Q: The target is KH domain containing 1 like, from Rodentia: MSTLGKKAWWTLPENFHSPLVLYMEEDLEKHIFGQGDEYLHSIEVHSHTLIQLEPWFTATGQTRVIVVGPPRARKWLLSMIRSLGSRDWCCQDQ

The starting binder is: QREERREERREERRREYKRELIKLEDKFSEEADRLVREYVRELEEARNSGSIRRIRKRFFRKIQELGDEFKKKVDELKREFRQ

Modelled complex:
């Protein structure tokens, strides 16, 4: 007898094939995820993603952020991060 | 007649491939679910940011390794059923 329930997103291997990779300044990283990563788990739960933080990844001290999850969830998280970063110049200041 | 038998063999091989793929997907799902549940439990017990970062680093290594292993096995399966 087959199950009729939905599988959790992390049981689908396709959600790990194309991670979203971001680089952000340490100040922004700590603003979003907290000084001691205290917001990180809540963000993962609400965004349906799993997030790896690699601080001081670049020579200038940027954090590499790696996000896995369903494509729509990754896109939503990127939008949230951009909104929280208060950066809105890419389409307006040429 | 002969053409019908060739199509039947191709269809049977496609069904075999799907069955083996489902087995691989089920194994991945079982292992991934186990890893995530352990991860969540460890996070709930963690007391400081150092422990949290270590727990996350270990988990991401394991889940990426599982994903890589799955992809490798699927690629092997595809080659096996093309021949």
């Amino acid at each position: 007898m087959s199950t009729l329930g939905k599988k959790a997103w992390w049981t689908l291997p396709e959600n790990f094939h194309s991670p979203l990779v971001l680089y952000m300044e340490e100040d922004l990283e700590k603003h979003i995820f907290g000084q001691g990563d205290e917001y990180l788990h809540s963000i993962e739960v609400h965004s349906h993603t799993l997030i790896q933080l690699e601080p001081w990844f670049t020579a200038t001290g940027q954090t590499r952020v790696i996000v896995v999850g369903p494509p729509r969830a990754r896109k939503w998280l990127l939008s949230m991060i951009r909104s929280l970063g208060s950066r809105d110049w890419c389409c307006q200041d040429q | 007649q002969r053409e019908e038998r060739r199509e039947e063999r191709r269809e049977e091989r496609r069904r075999e491939y799907k069955r083996e793929l489902i087995k691989l997907e089920d194994k991945f799902s079982e292992e991934a679910d186990r890893l995530v549940r352990e991860y969540v439990r460890e996070l709930e017990e963690a007391r400081n940011s150092g422990s949290i970062r270590r727990i996350r680093k270990r988990f991401f290594r394991k889940i990426q390794e599982l994903g890589d292993e799955f992809k490798k096995k699927v690629d092997e399966l595809k080659r096996e059923f093309r021949q």

A: All structures and binding outcomes here are computed predictions, not measurements.

Q: The first trial makes R53K, F60H and F70I in the binder's second helix. Arg53 forms salt bridges with target Glu29 and Asp37, Phe60 rests on target Leu50, Ile51 and Gln52, and Phe70 on target Pro13. What happens?

A: The trio is predicted to weaken binding, so the start remains the reference, the design to beat. No reliable bound arrangement emerges. Lysine keeps the charge, so altering the phenylalanines may matter more.

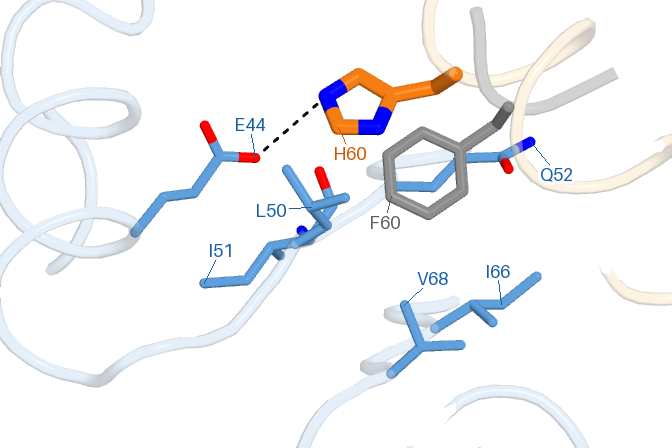
F60H near target Leu50, Ile51 and Gln52, with the old side chain gray, the new one orange and target residues blue. Only one of the repeated predictions is pictured each time, with dashes for its possible hydrogen bonds; some don't hold up in repeat predictions, and the text doesn't count them.

Q: What about D33M and L43N, in the first helix? Asp33 hydrogen-bonds to target Trp10, and Leu43 leans on target His41.

A: They are predicted to impair binding and are dropped. The binder's placement is uncertain, but methionine cannot reproduce that hydrogen bond, and asparagine offers less nonpolar surface than leucine.

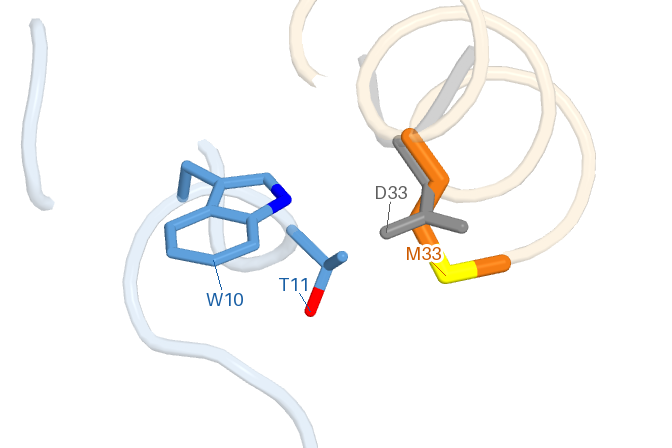
D33M overlaid on the reference pose, beside target Trp10 and Thr11.

Q: And F28R, A32E and V36A? Phe28 covers target Thr11, Pro13 and Phe16, while Ala32 grazes target Trp10 and Val36 sits against it.

A: This set is predicted to weaken binding and is discarded. Its contacts are unresolved. Adding charges and trimming valine probably suits this largely nonpolar patch poorly.

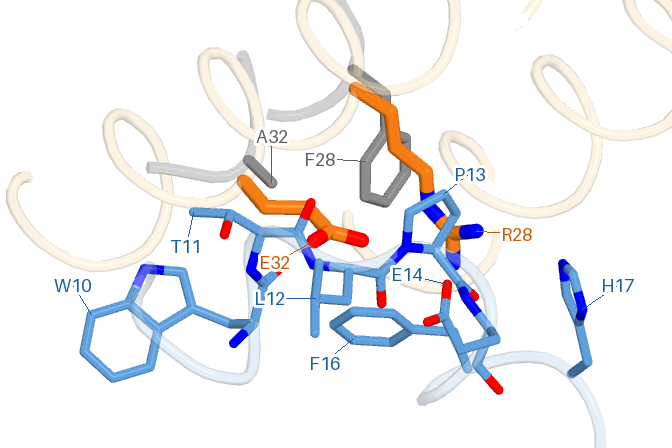
F28R and A32E overlaid on the reference pose, near target Trp10, Thr11, Pro13 and Phe16.

Q: How do A32V, S49R and F59Y fare? Besides Ala32 near target Trp10, these replace second-helix Ser49, against target Gly36, and Phe59, against target Leu50.

A: They are predicted to impair binding, and the reference stays. The model finds no dependable fit. Every side chain grows, so crowding is possible.

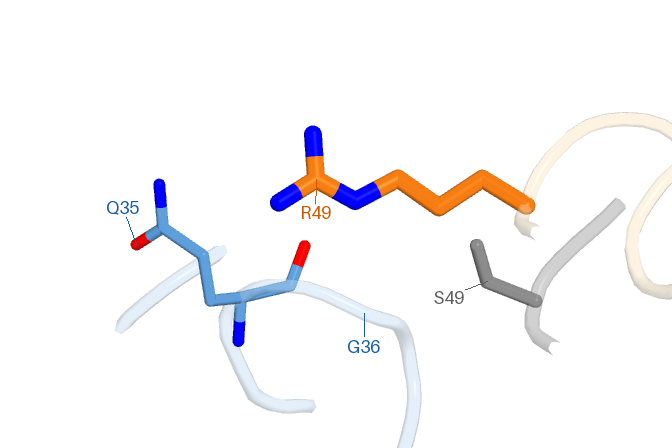
S49R beside target Gln35 and Gly36.

Q: What of R37G with R56D? Binder Arg37 has no lasting target contact. Arg56, in the second helix, lies along target Leu40 and forms a salt bridge with target Glu44.

A: The pair is predicted to weaken binding and is set aside. Placement is again unclear, though aspartate would likely repel target Glu44, and glycine may loosen the first helix.

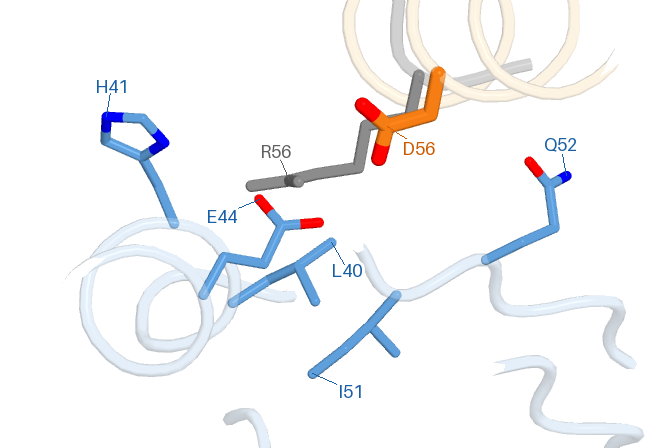
R56D near target Leu40 and Glu44.

Q: Suppose Arg56 and Phe60 change alongside Ser29, which touches target Thr11 and hydrogen-bonds to its backbone: S29P, R56M and F60H?

A: That is predicted to impair binding and is not kept. With no trustworthy complex, the suspects are proline disrupting the helix, methionine forfeiting the salt bridge, and histidine bringing polarity to target Leu50.

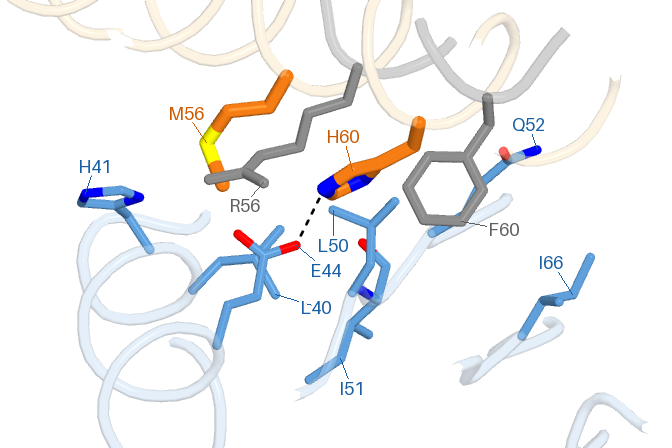
F60H and R56M near target Leu40, Glu44, Leu50 and Gln52.

Q: And S49D with F60Q, replacing the serine at target Gly36 and the ring over target Leu50, Ile51 and Gln52?

A: These are predicted to weaken binding, so both go. No clear pose results. Like histidine, glutamine may be too polar for that target strand, although the added aspartate could also be responsible.

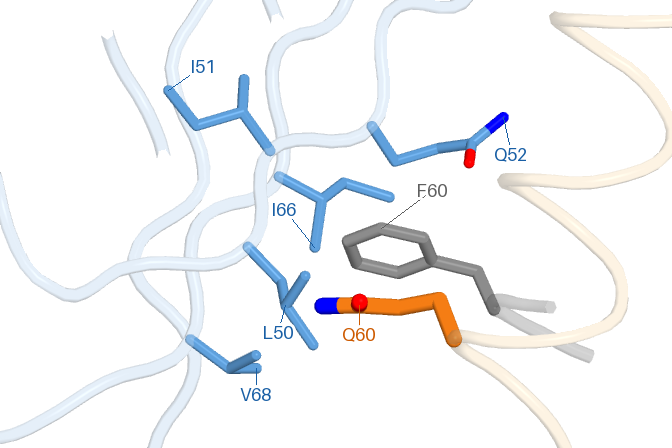
F60Q near target Leu50, Ile51 and Gln52.

Q: What do S29K, A32L and K57M do? Ser29 meets target Thr11, Ala32 skims target Trp10, and Lys57 just reaches target Gln52.

A: They are predicted to impair binding and are left behind. New contacts cannot be assigned, but binder positions 29 and 32 may lack room for larger side chains.

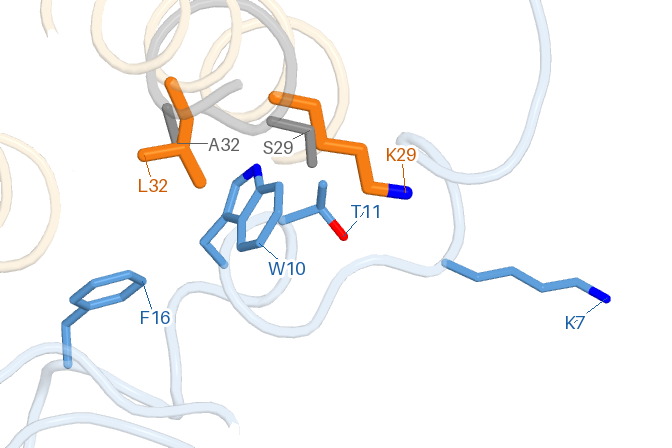
S29K and A32L near target Lys7, Trp10, Thr11 and Phe16.

Q: How about F28M, S29I and S49T? Phe28 and Ser29 share target Thr11, and Ser49 adjoins target Gly36.

A: The combination is predicted to weaken binding, leaving the reference unchanged. Its pose is unsettled. Methionine lacks a flat ring to lay against target Pro13 and Phe16, and branched isoleucine and threonine may fit awkwardly.

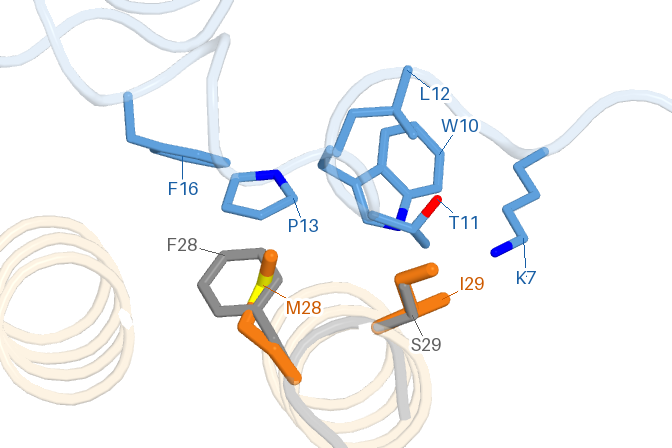
F28M and S29I overlaid on the reference pose, near target Thr11, Pro13 and Phe16.

Q: And A32G with F70Y, at the binder's contacts with target Trp10 and Pro13?

A: Together they are predicted to impair binding and are not adopted. No convincing complex forms. Glycine removes a helix-favoring methyl group, and tyrosine's hydroxyl may lack a partner.

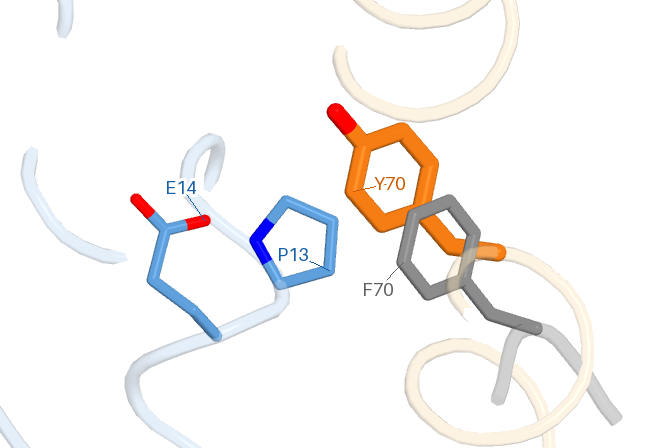
F70Y beside target Pro13 and Glu14.

Q: What comes of V36F and G67Y? Val36 touches target Trp10, while Gly67, in the second helix, makes no consistent contact.

A: They are predicted to strengthen binding greatly, giving a new reference. Phe36 keeps the contact with target Trp10. Tyr67 reaches target Pro13, Phe16 and His17, hydrogen-bonding to the histidine. Binder Phe60 trades target Ile51 for Ile66 and Val68, while binder Tyr39 and Leu43 lose their hold on target Leu50 and His41, respectively. The new rings probably fill empty space, though their shares cannot be separated.

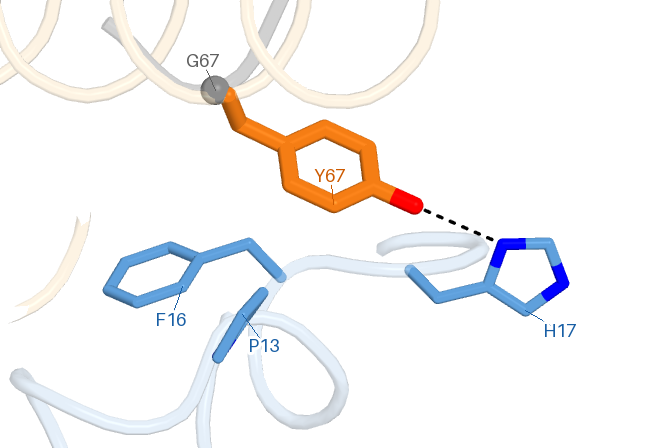
G67Y beside target Pro13, Phe16 and His17.

Q: What about D33P and R56Q? Asp33 now touches target Thr11 as well as bonding to Trp10. Arg56 contacts target Leu40 and Glu44, and hydrogen-bonds to the backbone of target Ile51.

A: This pair is predicted to impair binding severely and is dropped. The binder no longer settles reliably. Proline likely distorts the first helix, while glutamine lacks arginine's reach and charge.

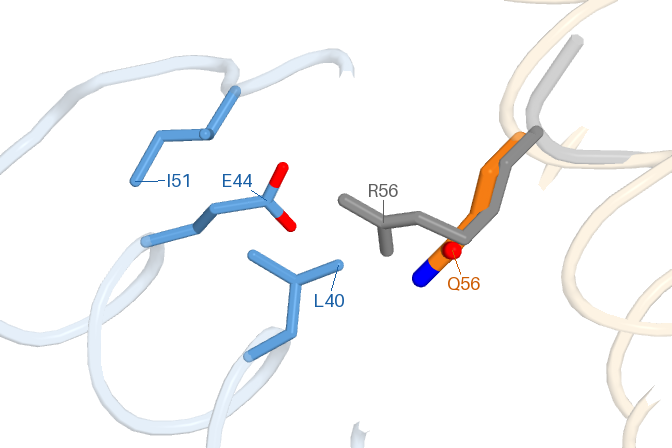
R56Q overlaid on the reference pose, near target Leu40, Glu44 and Ile51.

Q: And D33N with K71E? Asp33 has those same contacts, and binder Lys71 has no persistent target partner.

A: They are predicted to leave binding about the same, so the reference stands. Asn33 retains the hydrogen bond to target Trp10 but lets go of Thr11. Binder Ala32 closes on that tryptophan, and Glu71 stays unengaged. Position 33 seems to need hydrogen bonding more than charge.

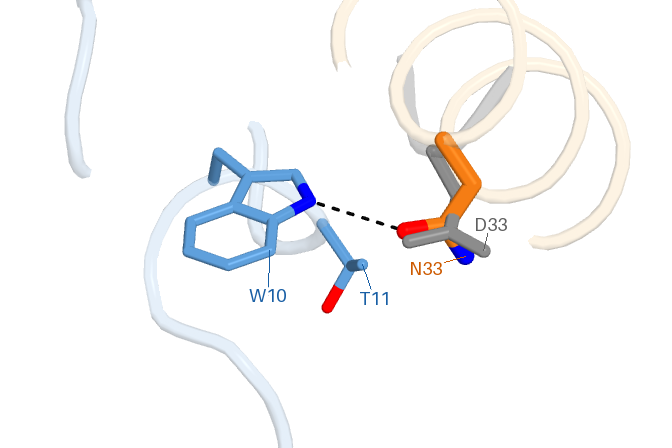
D33N beside target Trp10 and Thr11.

Q: How do Y39F and F59H turn out? First-helix Tyr39 now only brushes target Glu44 and Leu50, and Phe59 rests on that leucine.

A: They are predicted to improve binding and join the reference. Both new rings contact target Leu50. Binder Phe36 gains target Trp9 and Leu50, and binder Ala32 settles against target Trp10. Shedding an underused hydroxyl may allow a closer fit, but histidine's contribution is unclear.

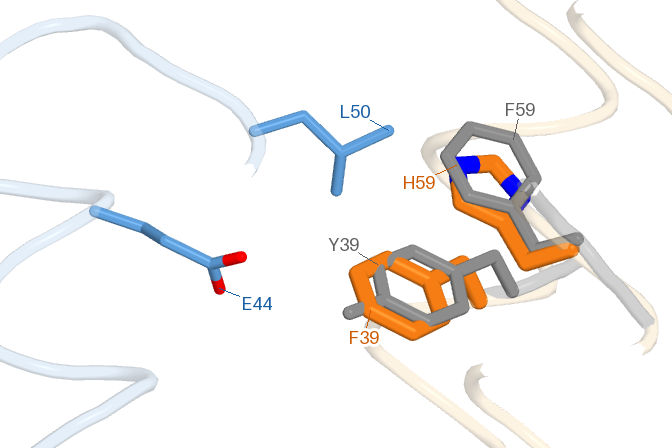
Y39F and F59H near target Glu44 and Leu50.

Q: What of S29G, V40M and G50L? Ser29 touches target Thr11, while binder Val40 and Gly50 have no stable target contacts.

A: These are predicted to strengthen binding and are carried forward. Met40 extends from the first helix to target His41, Gly29 only grazes target Thr11, and binder Phe28 adds target Leu12. Methionine's length and glycine's smallness may both help. Binder Leu50 makes no lasting contact, though it might steady the second helix.

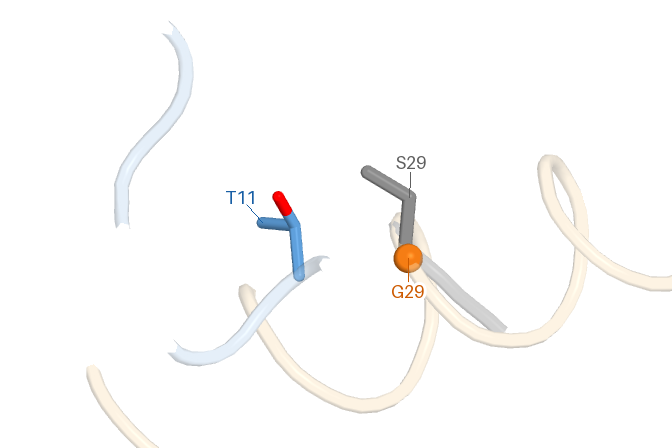
S29G beside target Thr11.

Q: And R56S, I63V and Q64V, all in the second helix? Arg56 engages target Leu40, Glu44 and Ile51, Ile63 lies against target Phe16, and Gln64 skims target Val68.

A: They are predicted to weaken binding, and the reference holds. Ser56 scarcely reaches target Leu40 and Gln52, with neither salt bridge nor backbone bond. Val63 touches target Phe16 and Leu50, Val64 has no steady partner, and binder Phe36 loses target Phe16. Binder Ser49, Arg53 and Phe60 gain contacts with target Gly36, Asp37 and Ile51, respectively, apparently too little to offset losing the arginine.

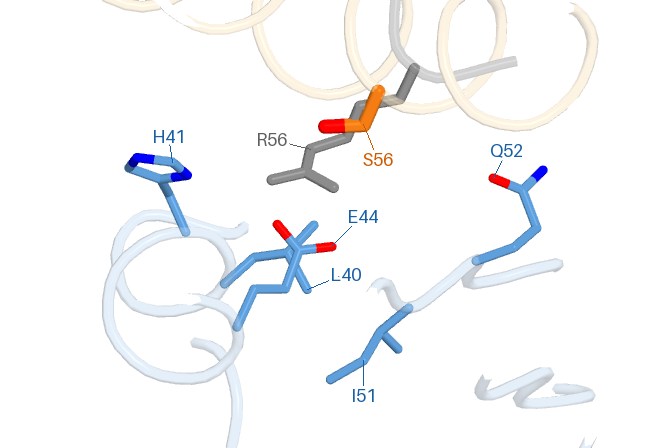
R56S near target Leu40, Glu44, Ile51 and Gln52.

Q: Which design is best overall?

A: The one carrying S29G, V36F, Y39F, V40M, G50L, F59H and G67Y. It has a confidently modelled interface and is predicted to bind far better than the start: QREERREERREERRREYKRELIKLEDKFGEEADRLFREFMRELEEARNSLSIRRIRKRHFRKIQELYDEFKKKVDELKREFRQ

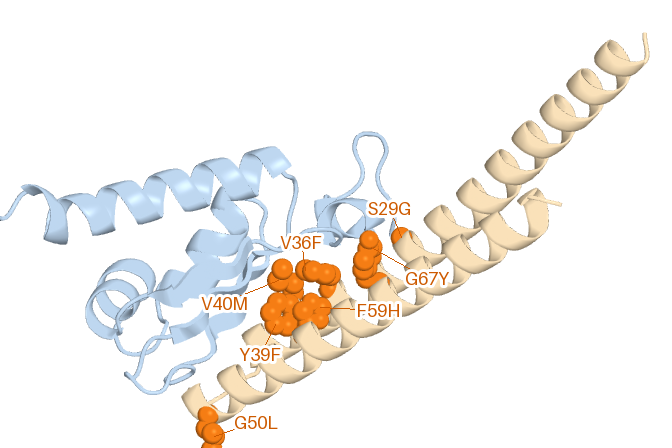
The whole final complex, with the target pale blue, the binder pale orange and changed side chains as orange spheres.

Q: What does this target want from a binder?

A: The predictions favor broad aromatic coverage. Binder Phe28, Tyr67 and Phe70 surround target Pro13, binder Phe36 spans target Trp9, Trp10, Phe16 and Leu50, and binder Phe39, His59 and Phe60 cover that leucine. Nonpolar binder side chains complete the surface: Ile63 at target Phe16, and Met40 and Leu43 at target His41.

They also favor well-placed polar groups: binder Arg56 for target Glu44 and the Ile51 backbone, Arg53 for target Asp37, Tyr67's hydroxyl for target His17, and aspartate or asparagine at binder position 33 for target Trp10.

On the binder, they favor keeping position 29 small and Ala32 intact, and avoiding helix prolines, polar replacements for Phe28 or Phe60, and the loss of Arg56. Every trial combines changes, so each single-position preference remains an inference.